The target is a PqqD family peptide modification chaperone from an unclassified Mesorhizobium, possibly just one domain of it.

Target sequence: MTAYLFNADKFAFEVFADEIVVLDITEGTYFALGGWVVEIWPALAARQPVELIADAISQRYGVSGGTIADELSGLVAKLKDEAILRDAEPTDEGMVLAGATGDFRPLSFEKHVDMQDLLTLDPIHDVDPQKGWPSY

Starting minibinder: SEFMEVLEEYKEMVAELREEIRKGSVSKEEEREKAEEIKEKAQEAIEMIRNDEELSKQEKIAYIAEIYIALIALPRAANQ

In silico complex, binder last:
């Protein structure tokens, strides 16, 4: 079975109700992952077999296993290209998925290379020279 | 530690506003005002974390990353 591991040396993530945000700690690039990945991200990021994840989602939503496997494979390819996930040995530990979060939504992947936009929440007052974090 | 109370309050402010945006129960003007309060709280928390003498470098980076991730997610709630 095929499994992956989150690259915690370079990235951080947080799971929100409707998306996952992944931050490159050193470069300030960030990614937004949407769709049913929210329900399975902790498993995918922690060496749970992708075949078991796909089976569980297929059963949950009544969507063909081939469709689920194709979506997951496409997302994983993008995550590997960005070094967010790497190949790993599958774990024997029991898989725990989050419950359904609503209607079935297809997977999505966004890459953002500039963090200035997320610090600009009031364009009327957009003159603060201290924007542009982080600074370590 | 002192920064943990500020960080917890910050996370609650973010979660509350994100939910209000998703439900459409906040005006654009209210959203901007609350987002500015959240940014000020984030700056307060980051300063306290940077100055905390008991945190390792790795712990500071992890907490600051958590703060930035929540800020990233906030404007995105309107697009969901």
């Amino acid at each position: 079975m095929t499994a992956y591991l989150f690259n915690a040396d370079k990235f951080a993530f947080e799971v929100f109700a409707d998306e996952i945000v992944v931050l490159d700690i050193t470069e300030g690039t960030y990614f937004a992952l949407g769709g049913w990945v929210v329900e399975i991200w902790p498993a995918l990021a922690a060496r749970q077999p992708v075949e078991l994840i796909a089976d569980a989602i297929s059963q949950r939503y009544g969507v063909s296993g081939g469709t689920i496997a194709d979506e997951l494979s496409g997302l994983v390819a993008k995550l590997k290209d960005e070094a967010i996930l790497r190949d790993a040995e599958p774990t024997d530990e029991g898989m725990v998925l989050a419950g359904a979060t609503g209607d079935f939504r297809p997977l999505s992947f966004e890459k953002h290379v500039d963090m200035q936009d997320l610090l600009t929440l009031d364009p009327i007052h957009d003159v603060d020279p201290q924007k542009g974090w982080p600074s370590y | 530690s002192e920064f943990m109370e500020v960080l917890e309050e910050y996370k609650e402010m973010v979660a509350e506003l994100r939910e209000e945006i998703r439900k459409g129960s906040v005006s654009k003007e209210e959203e901007r005002e609350k987002a500015e309060e959240i940014k000020e709280k984030a700056q307060e928390a980051i300063e306290m974390i940077r100055n905390d003498e008991e945190l390792s470098k790795q712990e500071k980076i992890a907490y600051i990353a958590e703060i930035y991730i929540a800020l990233i997610a906030l404007p995105r709630a309107a697009n969901q």

All structures and binding effects described here are computed rather than measured.

## Candidate 1: I61L, I64M, A73T

On binder helix 3, I61 packs against target I25 and Y136, I64 against Y136, and A73 against F16. The triple variant is predicted to be affinity-lowering. It has no reliable pose, so the responsible mutation cannot be identified, and the starting sequence remains the working design.

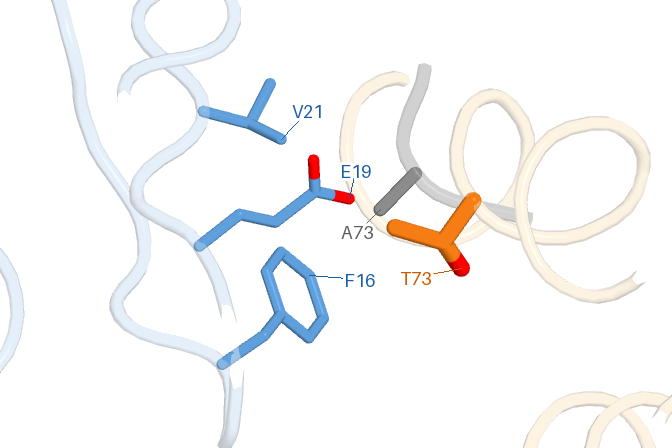
A73T near target F16, E19 and V21, with the old side chain gray, the new one orange and target residues blue. In every panel, a dashed line is a polar contact in that particular model; the text counts only contacts that most of the models share.

## Candidate 2: K11F

K11, on binder helix 1, has no stable contact with the target. After K11F, predicted affinity is lower. No dependable pose emerges, and the contacts offer no explanation.

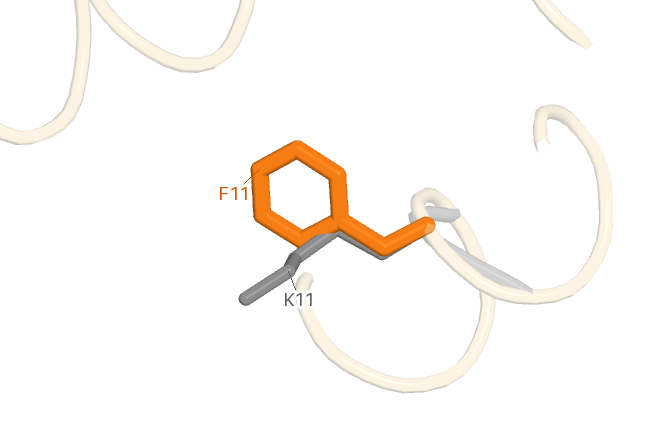
K11F laid onto the earlier design's pose, with no target residue close enough to draw.

## Candidate 3: P75Q

Binder P75, in helix 3, rests against target L121. The computed effect of P75Q is strongly favorable, and this becomes the working design.

Q75 touches both target L118 and L121. Binder R76 also reaches target A32, and binder E66 no longer sits close to the like-charged target E14. Proline lacks a backbone hydrogen-bond donor, so replacing it probably steadies the helix while the longer side chain extends the packing.

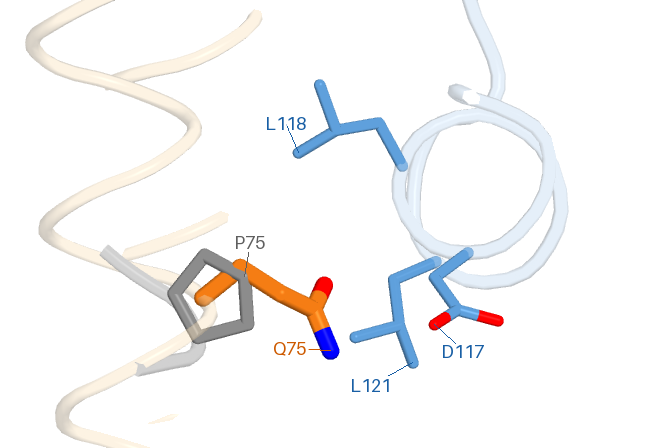
P75Q beside target D117, L118 and L121.

## Candidate 4: A73I

Binder A73 lies against target F16. The A73I variant is predicted to perform on par with the working design and is not kept. I73 touches target F16 and E19, but the pose shifts. Binder L71 gains target L119, while binder R18 loses its salt bridge to target E19 and binder R50 leaves target Y136. Gains and losses may cancel.

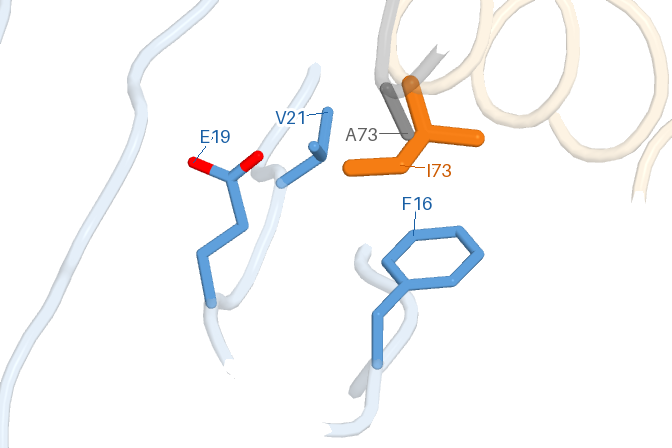
A73I beside target F16, E19 and V21.

## Candidate 5: E36M, Q43V, Q80K

On binder helix 2, E36 has no lasting contact and Q43 packs against target I124; the terminal Q80 grazes target D18. The takeaway is that predicted binding holds steady, and the working design stays. In a shifted pose, K80 forms a salt bridge with target D18, while M36 and V43 make no stable contact. The new charge pair may offset the lost packing.

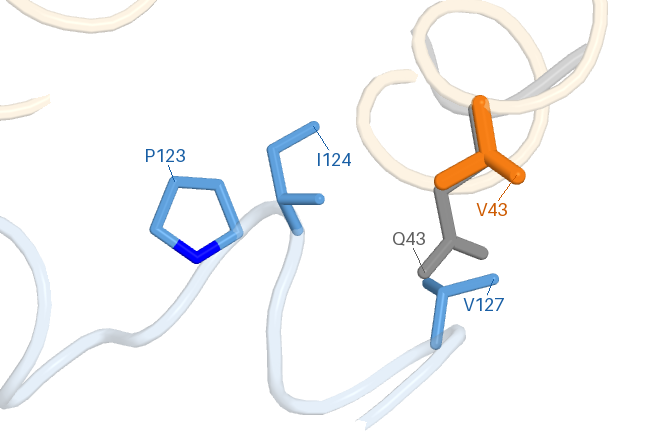
Q43V near target P123, I124 and V127.

## Candidate 6: R22H, A65M, Y68W

R22, on binder helix 1, forms a salt bridge with target D18. On helix 3, A65 brushes target A12, L23 and I25, and Y68 packs against target W133. This variant is predicted to be sharply affinity-lowering and yields no reliable pose. Losing the charge pair or crowding the interface with larger side chains could each contribute.

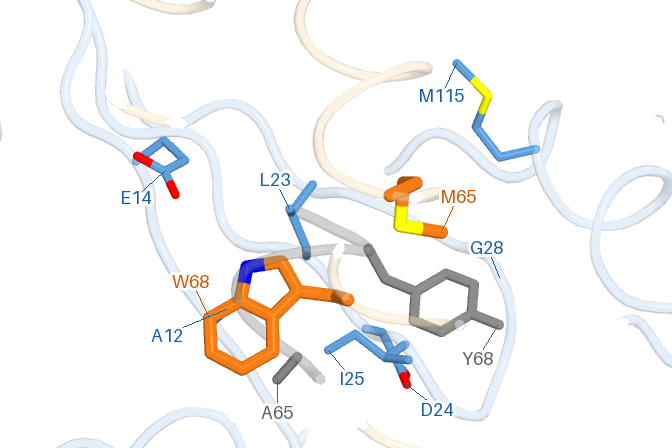
Y68W and A65M among target residues including A12, L23, I25 and M115.

## Candidate 7: R22V

This mutation changes only binder R22, the partner of target D18. After R22V, affinity is expected to be lower. V22 makes no stable contact, and binder R50 trades packing on target Y136 for a salt bridge with target D126. The likely cost is the lost pairing with D18, which a short, uncharged valine cannot supply.

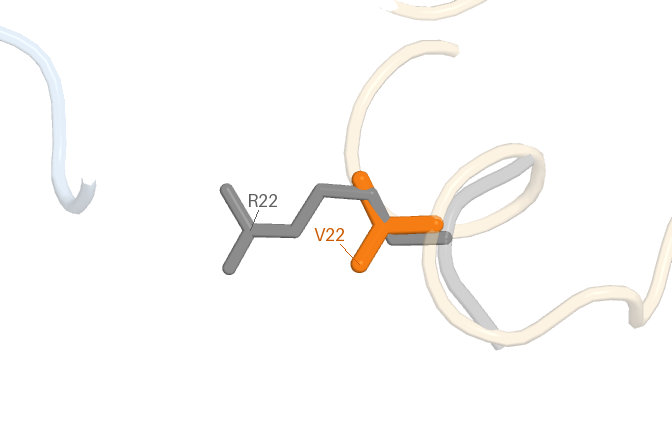
R22V with the old binder laid onto the new pose and no target residue close enough to draw.

## Candidate 8: A15N, I61T, A62Q

Binder A15 (helix 1) and A62 (helix 3) have no steady contacts, while I61 packs against target I25, P134 and Y136. Their combined effect on modelled binding is favorable, and all three mutations enter the working design.

N15 grazes target F16, Q62 grazes target A12, and T61 keeps only target I25. Binder R76 loses target A32. These contacts do not explain the gain, and no mutation can be credited alone.

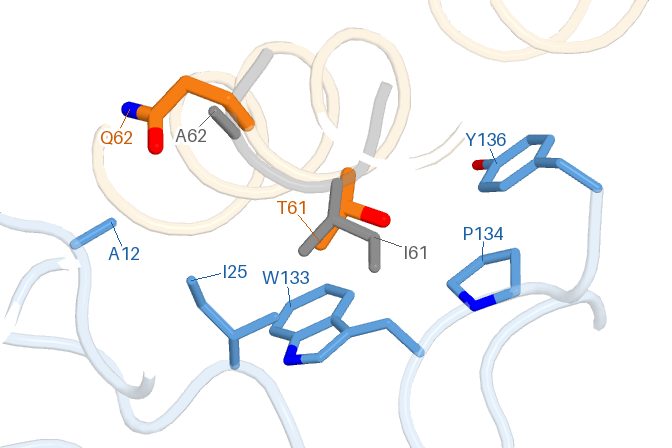
I61T and A62Q near target A12, I25, W133, P134 and Y136.

## Candidate 9: R22N, K39H, R76A

Binder R22 pairs with target D18, and K39, on helix 2, lightly touches target L121 and D122. R76, on helix 3, packs against target E19 and Y30 and forms salt bridges with E19 and E110. The variant is predicted to perform far worse than the working design, with no trustworthy pose. Stripping positive charge from opposite acidic target residues is a plausible cause.

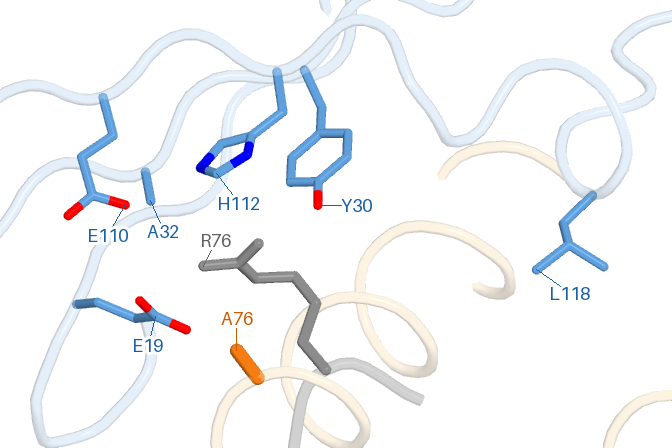
R76A near target residues including E19, Y30 and E110.

## Candidate 10: I46F, Y68D, R76K

Binder I46, on helix 2, touches target I124, and R76 pairs with target E19 and E110. Binder Y68 now packs against target M115, L119, I124, V127 and W133. Here, predicted binding deteriorates greatly.

The pose shifts, F46 moves to target V127, and binder T61 loses target I25. K76 keeps both salt bridges but not arginine's packing. D68 only skims target L23, D122 and I124. A small acid suits this hydrophobic patch poorly, though the other mutations may share the blame.

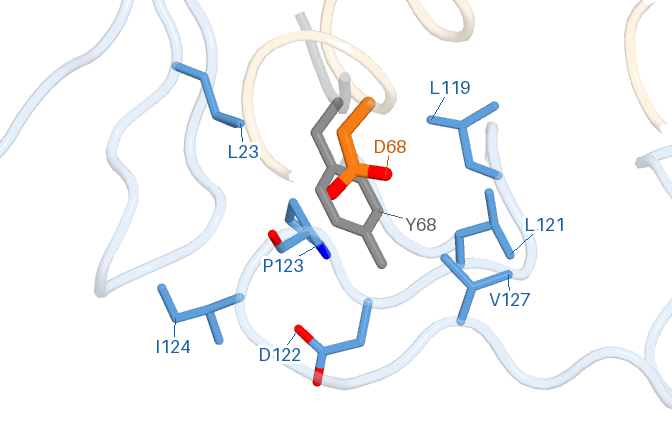
Y68D among target residues including L23, L119, D122 and I124.

## Candidate 11: E20Q

E20, on binder helix 1, has no persistent target contact. E20Q is predicted to be affinity-preserving and is not adopted. Q20 also stays clear of the target, so charge here probably matters little, although binder Y68 loses its contact with target L119.

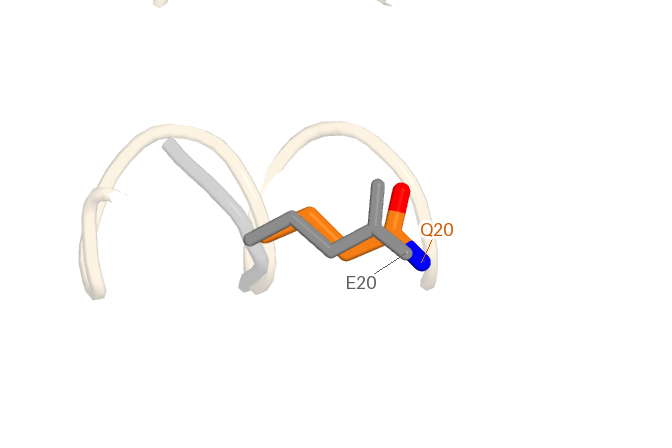
E20Q, with no target residue close enough to draw.

## Candidate 12: A35P, K60Q, I72Q

Binder A35, in helix 2, makes no steady contact. On helix 3, K60 touches target Y136, and I72 packs against target V21, Y30, M115 and L118. After these mutations, computed affinity is lower.

In a shifted pose, Q72 hydrogen-bonds to target Y30 and the Q116 backbone but loses V21 and L118. Neither P35 nor Q60 holds a contact. New polar bonds, including one from binder K11 to target E14, apparently fail to repay the lost packing, and the proline may also disturb helix 2.

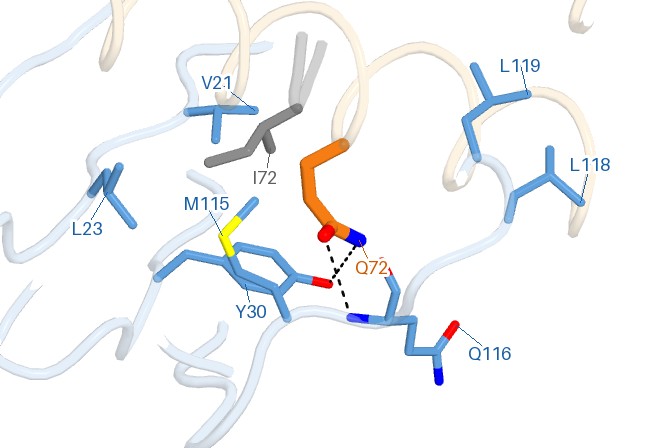
I72Q among target residues including V21, Y30, M115, Q116 and L118.

## Candidate 13: K11F

K11F returns in the current working design, where binder K11 grazes target E14. Its predicted effect is strongly detrimental. F11 finds no stable partner, the pose shifts, and binder I64 loses target W133. Lysine may offer useful attraction to E14, though that faint contact hardly explains so large a drop.

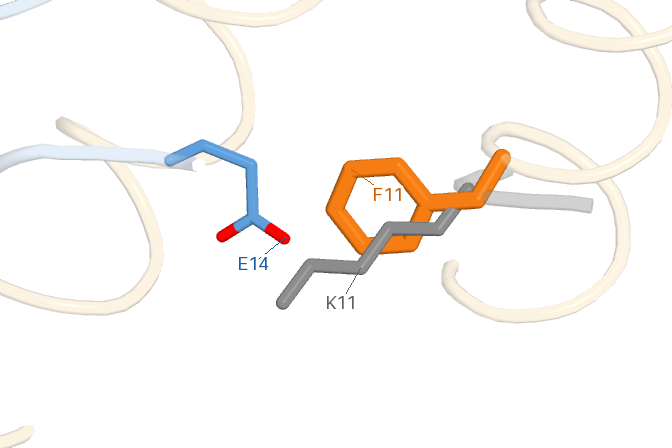
K11F near target E14.

## Candidate 14: K11F, Y68K

Here K11F accompanies a mutation of binder Y68, which occupies the target's hydrophobic patch around M115, I124 and W133. The variant is predicted to perform worse than the working design.

The pose shifts, F11 lacks a partner, and K68 packs only against target L23. Binder I64, I69 and I72 lose target W133, E14 and M115, respectively. Yet the drop is smaller than with K11F alone, so it cannot be pinned on Y68K.

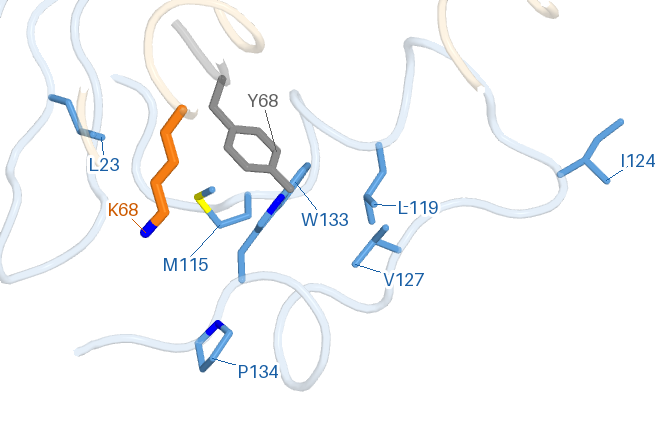
Y68K among target residues including L23, M115, I124 and W133.

## Candidate 15: E66R, I69Y, I72V

On binder helix 3, E66 has no stable contact. I69 nestles among target A12, F13, E14, F16, V21 and L23, and I72 against V21, Y30, M115 and L118. The takeaway is that modelled binding deteriorates sharply, leaving no reliable pose. Tyrosine may overfill one site while valine underfills the other, but neither is tested separately.

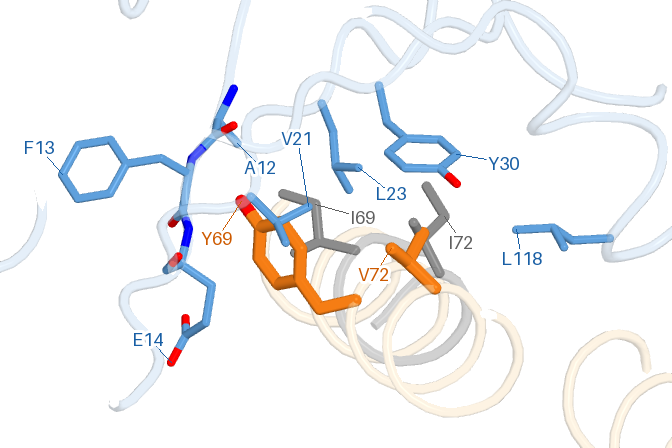
I69Y and I72V among target residues including F13, V21, L23, Y30 and L118.

## Candidate 16: E19D, E66S

Neither binder E19 (helix 1) nor E66 (helix 3) holds a steady target contact. The double variant is predicted to be affinity-enhancing and becomes the working design.

D19 stays unengaged, while S66 packs against target E14. Binder K11 gains a salt bridge to that glutamate, although binder I64 loses target W133. Removing a negative charge near E14 may help, but E19D could also contribute.

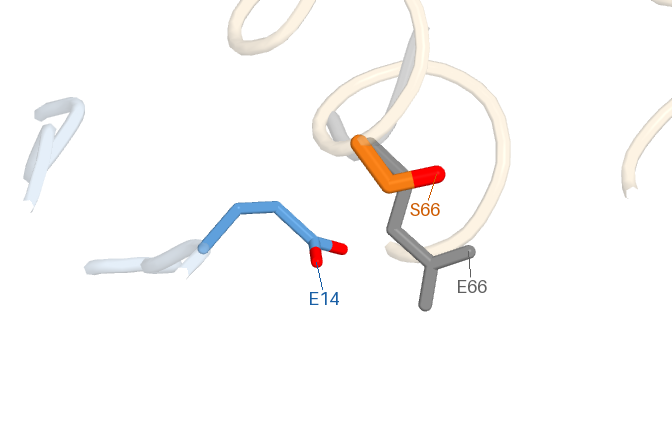
E66S beside target E14.

## Candidate 17: R50M, L71I

Binder R50, on helix 2, hydrogen-bonds to target Y136, and L71, on helix 3, packs against target P123. After both mutations, predicted affinity is about the same, so neither is kept. M50 touches target I124 as binder I46 loses it, and I71 moves to target W133 and P134. This looks like an even exchange of contacts.

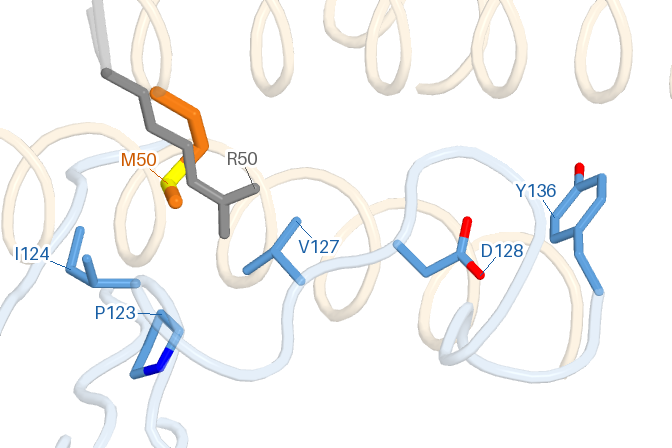
R50M near target residues including I124, V127 and Y136.

## The resulting design

The best design is candidate 16, carrying A15N, E19D, I61T, A62Q, E66S and P75Q. It has a confidently modelled interface and is predicted to bind far better than the start.

Final sequence: SEFMEVLEEYKEMVNELRDEIRKGSVSKEEEREKAEEIKEKAQEAIEMIRNDEELSKQEKTQYIASIYIALIALQRAANQ

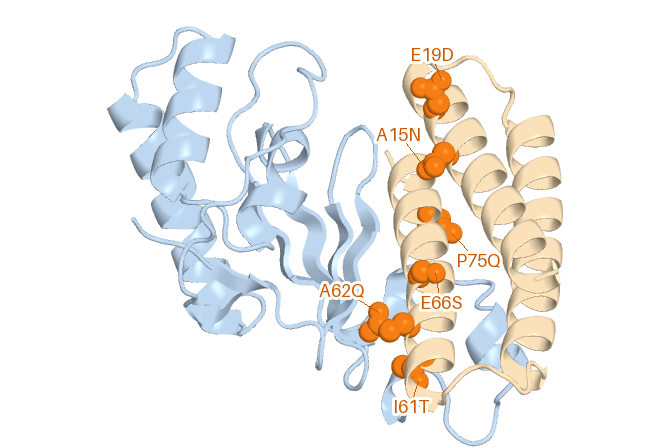
The final complex, with the target pale blue, the binder pale orange and side chains that differ from the start as orange spheres.

The predictions favor a binder whose helix 3 supplies the hydrophobic core. I69 fills the surface around target F13, F16, V21 and L23, I72 meets target Y30, M115 and L118, and the aromatic Y68 packs against target I124 and W133. These roles rest mainly on contacts, since each position changes only alongside others. The clearest single gain comes from glutamine replacing proline at binder position 75, beside target L118.

Around that core, the models favor positive side chains facing the target's acids: binder K11 for target E14, R18 for target D18 and E19, R22 for target D18, and R76 for target E19 and E110. A small, neutral residue at binder position 66 appears to suit the neighborhood of target E14. The predictions argue against phenylalanine at binder position 11 and against losing the charge at 22, and more tentatively against resizing the core isoleucines or trading their packing for polar bonds.